# Side-chain replacements in a minibinder against a UPF0033 domain-containing protein

The site on this UPF0033 domain-containing protein posed a mixed chemical problem. Its largely helical surface placed nonpolar side chains beside amides and charges of both signs, so a binder had to cover the oily groups without stranding polar ones away from water or a partner.

Target sequence: MAEANEELDVRGLNCPQPILRLRVGLKKIKPGQVLQVIATDPGSTRDIMTFCEQTDNTLLSSSQEAGNYIFFIQKD

Starting 70-residue minibinder: SDEEFEKIFERIEEIIDEIIEKAKEKGDEELYEEFKDSKEMIKEMEGDGVSIDELKFLFRLFKRYLEELN

The predicted pose of the binder on its target:
Amino acid sequence: MAEANEELDVRGLNCPQPILRLRVGLKKIKPGQVLQVIATDPGSTRDIMTFCEQTDNTLLSSSQEAGNYIFFIQKD
Amino acid sequence: SDEEFEKIFERIEEIIDEIIEKAKEKGDEELYEEFKDSKEMIKEMEGDGVSIDELKFLFRLFKRYLEELN
């Protein structure tokens, strides 16, 4: 909670929707701030990692809990 | 280049339009609405500035999804 400045809930959405919404969500924060993303699509981990590699954003952590994939992404 | 950006945006929009047509053919209202929203988001990206690498990544994601529909 104190680790993220904004939250993005993309549960129930499949590729490519989580990535599109991630891009929009990152516009809402400033460089250095953190966005938490919650997804259910199992392909999200690969796609988010690739997105961060292709952009100026850092994947701080990824985890799974009860069928949810949770990511913390820092805007560069 | 500007030409490369425009071409990739055009290709993504073409893929989205094809997905929307398939949703109409199947009567899949949820898919139809989802990808109409995607088209709006892509248009906003054109105005916002996006790196060429990010745009190519999105193109591959849309293409992969369309292939899975077929």

All structures were computed rather than measured, so every effect on binding is a prediction. Each variant was made from, and compared with, the best design so far, called the parent sequence.

## 1. D53M

Binder Asp53, in helix 3, only grazed target Gln54. Its replacement by methionine left predicted binding about the same. Met53 made equally marginal contact, suggesting that a nonpolar chain found little to cover there.

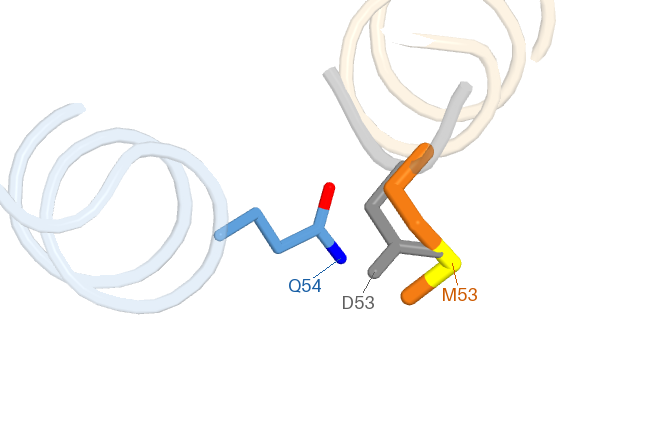
D53M beside target Gln54, with the old side chain in gray, the new one in orange and target residues in blue. Dashes in these pictures mark polar contacts in a single prediction; the text follows the consensus of the predictions, so the two can differ.

## 2. L58M

Leu58, in binder helix 3, rested against target Ile19 and Leu20. The methionine variant was level with the parent sequence by the score. Met58 kept both contacts and reached target Arg23, but the added reach apparently mattered little.

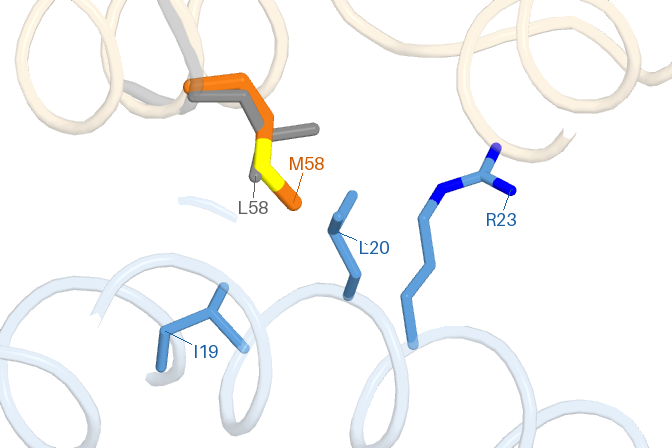
L58M with target Ile19, Leu20 and Arg23.

## 3. F57V

The ring of Phe57, in binder helix 3, lay against target Ile19, Asp47, Thr50 and Phe51. Valine was expected neither to help nor to hurt. Val57 touched target Phe51 and Gln54, while binder Leu61 traded target Pro16 for Asp47. This repacking may have compensated for the missing ring.

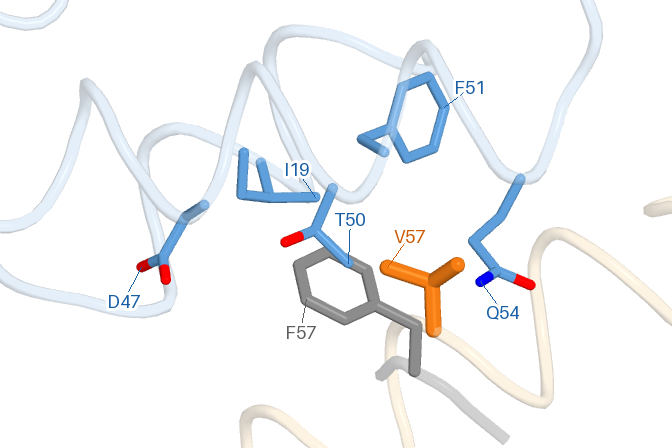
F57V among target Ile19, Asp47, Thr50, Phe51 and Gln54.

## 4. E34Q, S38Q and V50R

In binder helix 2, Glu34 and Ser38 both hydrogen-bonded to target Gln17, the former through backbone. The binder's loop residue Val50 leaned on target Arg23. Together, the replacements were predicted to weaken binding.

The variant could not be placed reliably, leaving its contacts unknown. Repulsion between the new Arg50 and target Arg23 was plausible, although no replacement was isolated.

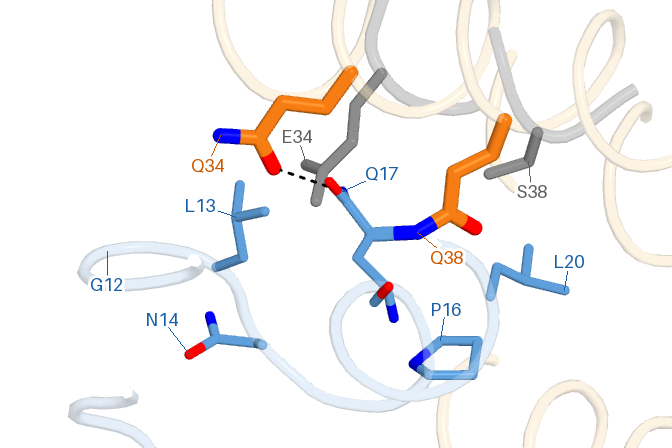
S38Q and E34Q near target Asn14, Pro16, Gln17 and Leu20.

## 5. M41K, I42L and L61E

Met41, in binder helix 2, covered target Leu20 and Arg21, and its neighbor Ile42 brushed the same leucine. Leu61, in helix 3, sat against target Cys15, Pro16 and Ile19. This variant was far inferior by the score.

No dependable binding geometry emerged. Charges had replaced nonpolar side chains at two packed positions, so the cost of stripping water from them was a likely contributor.

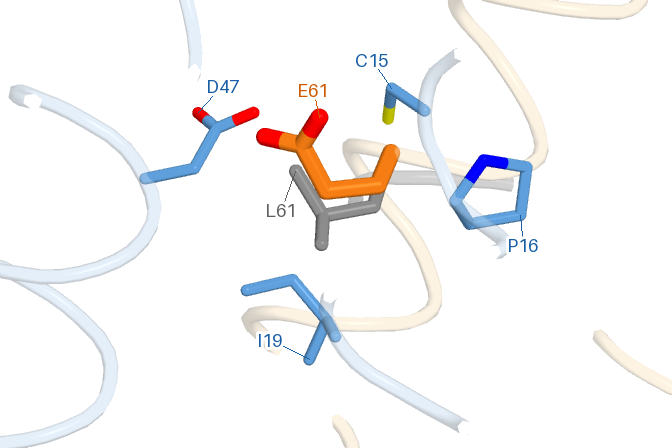
L61E with target Cys15, Pro16, Ile19 and Asp47.

## 6. D37Y, D48G and V50D

In binder helix 2, Asp37 scarcely reached target Arg21 and Asp48 lay against target Lys27. Binder Val50 touched target Arg23. Predicted binding was essentially unchanged by the three replacements.

Tyr37 met target Gln17 and Arg21, and Asp50 formed salt bridges with target Arg23 and Lys27, while Gly48 had no lasting contact. Gains and losses may have canceled. The starting design remained the parent sequence.

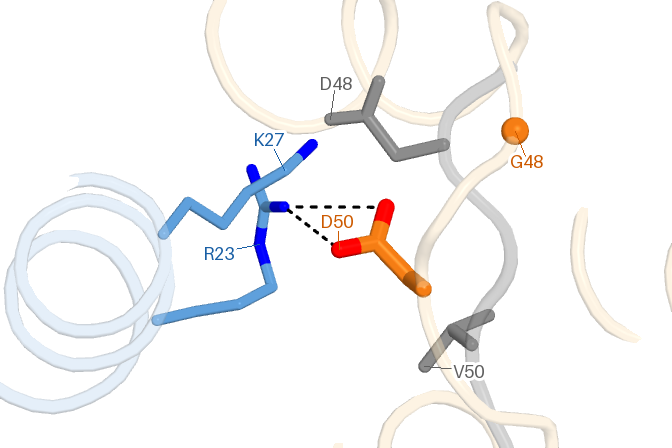
V50D and D48G beside target Arg23 and Lys27.

## 7. S38D, D53R and L58I

Binder Ser38 hydrogen-bonded to target Gln17, Asp53 grazed target Gln54, and Leu58 contacted target Ile19 and Leu20. The combination was predicted to strengthen binding and became the parent sequence.

Asp38 kept the hydrogen bond and added contact with target Leu20. Arg53 hydrogen-bonded to target Gln54 and the backbone of target Glu53, whereas Ile58 made only light contact. Arginine offered hydrogen-bond donors that methionine had lacked in variant 1, a possible source of the gain, but credit could not be divided among the replacements.

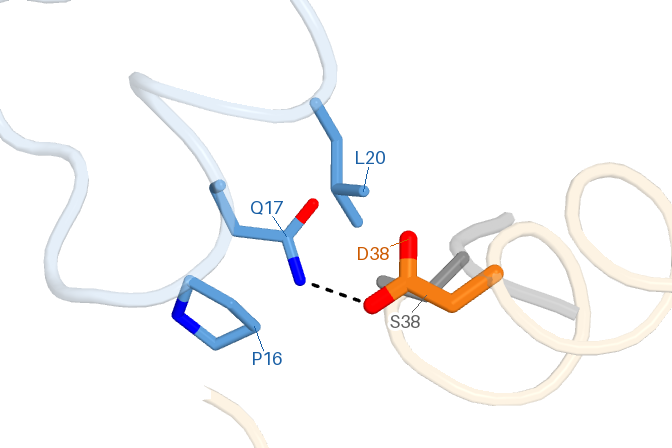
S38D with target Pro16, Gln17 and Leu20.

## 8. F62P

Phe62, in binder helix 3, covered target Pro16 and Leu20. Proline was expected to hurt binding severely, and the modeled complex was too uncertain to assign contacts. Because proline lacks the backbone NH that a helix uses for hydrogen bonding, it probably distorted helix 3 besides removing the ring.

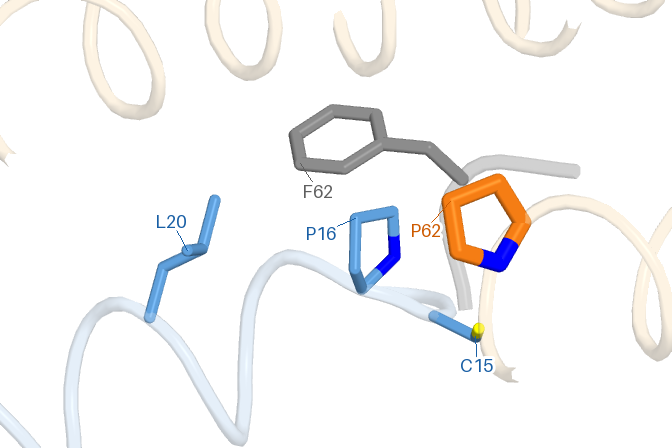
F62P near target Cys15, Pro16 and Leu20.

## 9. D48N, E54Q and F62E

Binder Asp48 now formed a salt bridge with target Lys27. Binder Glu54, in helix 3, paired with target Arg23 and touched target Phe51 and Thr55, while Phe62 covered target Pro16 and Leu20. The replacements were predicted to weaken binding greatly.

Both salt bridges disappeared, although binder Gln54 kept its packing and hydrogen-bonded to the target's own Gln54. Glu62 touched only target Pro16. Lost charge pairing and a carboxylate on a nonpolar surface probably outweighed the gains elsewhere, including a salt bridge from binder Asp37 to target Arg21.

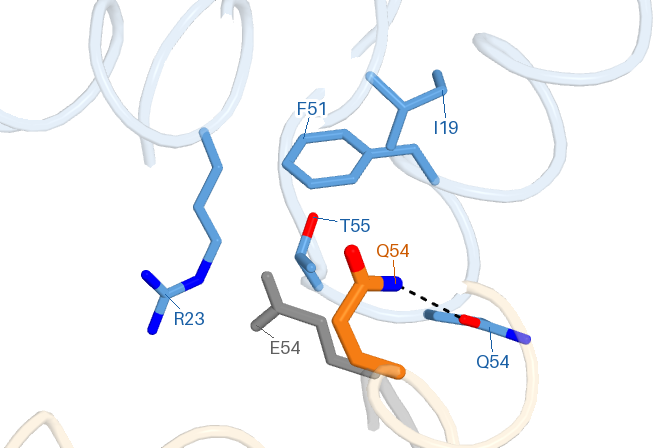
E54Q among target Ile19, Arg23, Phe51, Gln54 and Thr55.

## 10. Y65V

Tyr65, in binder helix 3, rested on target Pro16. The valine variant was superior by the score and was carried forward.

Val65 contacted target Cys15 instead. Binder Asp48 gained a salt bridge with target Arg23, while Met41 and Phe62 lost contact with target Val24 and Leu20, respectively. The smaller side chain may have let the binder settle more comfortably against the target loop.

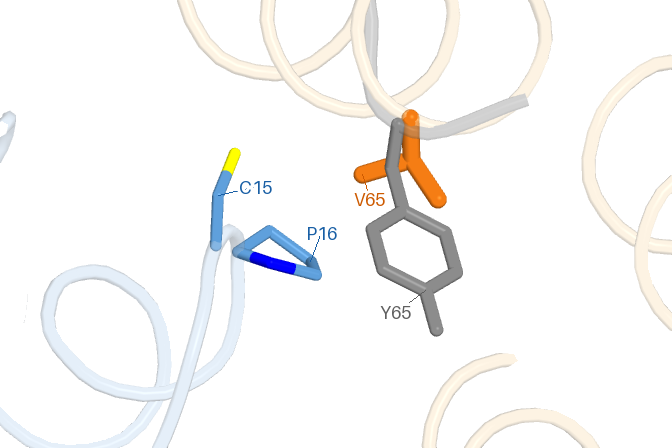
Y65V beside target Cys15 and Pro16.

## 11. D48P, E54T and F57M

Binder Asp48 paired with target Arg23 and Lys27. Binder Glu54 shared that arginine and touched target Phe51 and Thr55, and Phe57 lay against target Ile19, Asp47, Thr50 and Phe51. By the score, the variant was far inferior to the parent sequence.

Its position on the target was uncertain. Removing both acids and putting proline in helix 2 seemed likelier causes than losing the ring, since F57V had been tolerated.

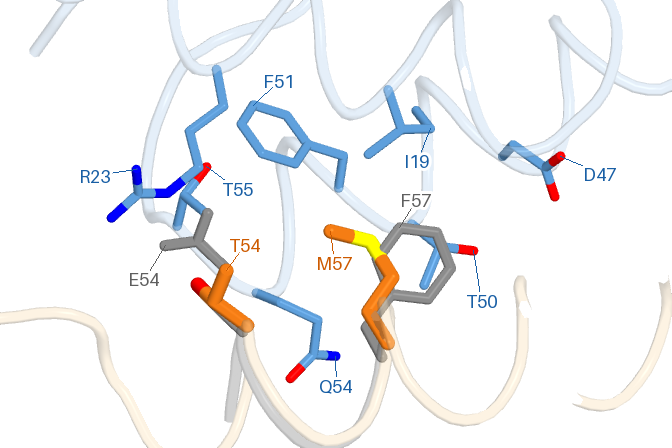
F57M and E54T, overlaid on the parent sequence's pose, with target Ile19, Arg23, Phe51 and Thr55.

## 12. F35L, D38F and R53K

Phe35, in binder helix 2, touched target Pro16, and Asp38 engaged target Gln17 and Leu20. Binder Arg53 contacted target Glu53 and Gln54 and formed a salt bridge with target Asp56. These replacements were expected to hurt.

Leu35 had no persistent contact, Phe38 retained only target Leu20, and Lys53 retained only target Gln54. The lost polar bonds and reduced packing could each have contributed. Lysine preserved arginine's charge without reproducing its interactions.

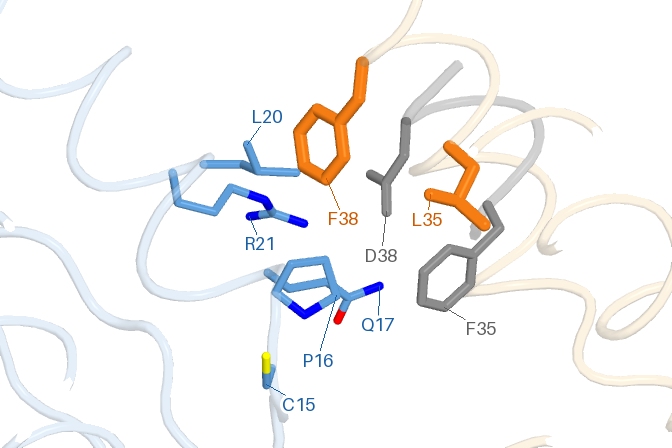
D38F and F35L near target Pro16, Gln17 and Leu20.

## 13. E34Q, E40R and G47R

Binder Glu34 lay against target Gln17 and hydrogen-bonded to it. Glu40 and Gly47, also in helix 2, had no stable target contacts. The set was expected to help, and it became the parent sequence.

Gln34 hydrogen-bonded to the backbone of target Asn14 and Cys15, plausibly because an amide can donate hydrogen bonds where a carboxylate cannot. Binder Asp37 gained bonds to target Gln17 and Arg21, while Asp48 lost its bridge to target Arg23. Neither new arginine engaged the target steadily, though effects on charge or helix stability remained possible. E34Q had also appeared in the inferior variant 4, so its context evidently mattered.

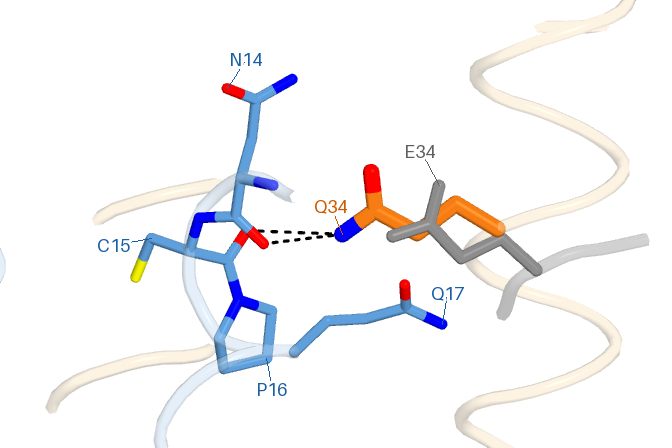
E34Q with target Asn14, Cys15, Pro16 and Gln17.

## 14. S51Y, R53H and I58H

Ser51, in the binder loop, skimmed target Gln54. Binder Arg53 engaged target Glu53, Gln54 and Asp56, and Ile58 touched target Leu20. Replacing all three was predicted to weaken binding.

Tyr51 found no steady partner, and His53 lost arginine's hydrogen bond and salt bridge. His58 still met target Leu20. Histidine was probably too short at position 53, too polar at position 58, or both.

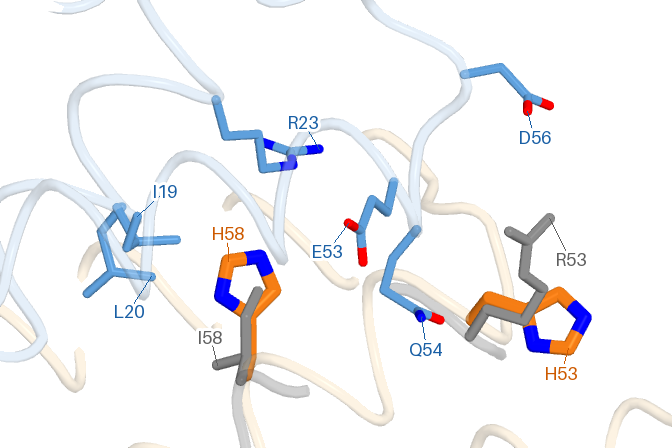
R53H and I58H with target Leu20, Arg23, Glu53, Gln54 and Asp56.

## 15. F57I

Binder Phe57 still contacted target Ile19, Asp47, Thr50 and Phe51. Isoleucine was comparable by the score and was not retained. Like valine earlier, it touched target Phe51 and Gln54, although binder Asp48 and Arg53 lost contacts. A branched nonpolar side chain again appeared sufficient.

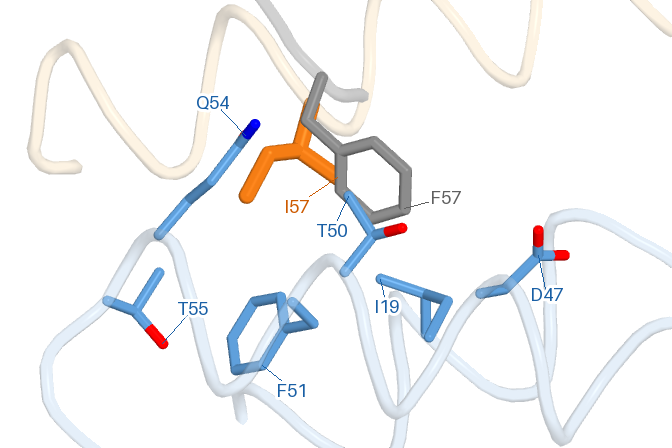
F57I among target Ile19, Asp47, Thr50, Phe51 and Gln54.

## 16. L61I

Binder Leu61 sat against target Cys15, Pro16 and Ile19. Its isomer isoleucine was predicted to weaken binding sharply.

Ile61 exchanged target Cys15 for Asp47, and binder Arg53 lost contacts with target Glu53 and Gln54. Branching nearer the backbone may have shifted helix 3, but these modest changes did not fully explain so large an effect.

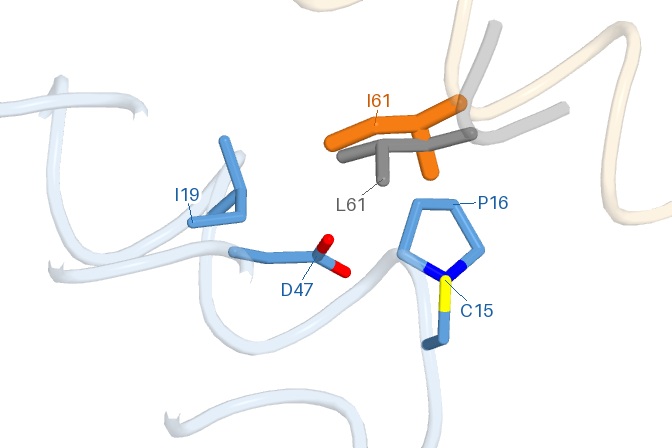
L61I with target Cys15, Pro16, Ile19 and Asp47.

## The final design and the target's preferences

Variant 13 was the best overall, far superior to the start by the score, with a confidently predicted interface. It carried E34Q, S38D, E40R, G47R, D53R, L58I and Y65V.

Final sequence: SDEEFEKIFERIEEIIDEIIEKAKEKGDEELYEQFKDDKRMIKEMERDGVSIRELKFIFRLFKRVLEELN

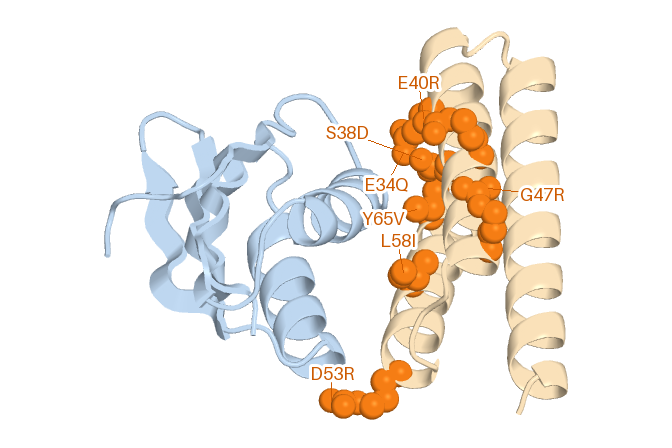
The final complex, with the target in pale blue, the binder in pale orange and side chains differing from the start as orange spheres.

The predictions favored nonpolar cover for target Cys15, Pro16, Ile19 and Leu20, supplied by binder Phe35, Met41, Phe57, Ile58, Leu61, Phe62 and Val65. Single replacements supported leucine over isoleucine at 61 and valine over tyrosine at 65, whereas positions 57 and 58 tolerated other nonpolar shapes.

Around that center, the favored binder placed an amide at 34 against the target loop's backbone, acids at 37 and 38 near target Gln17 and Arg21, and acids at 48 and 54 opposite target Lys27 and Arg23. Arginine at 53 reached target Glu53, Gln54 and Asp56. These polar preferences rested on combined replacements and were less certain.

The predictions disfavored variants that put proline in an interface helix, introduced charge into the nonpolar center, removed the acids at binder positions 48 and 54 together, or exchanged binder Arg53 for lysine or histidine alongside other replacements.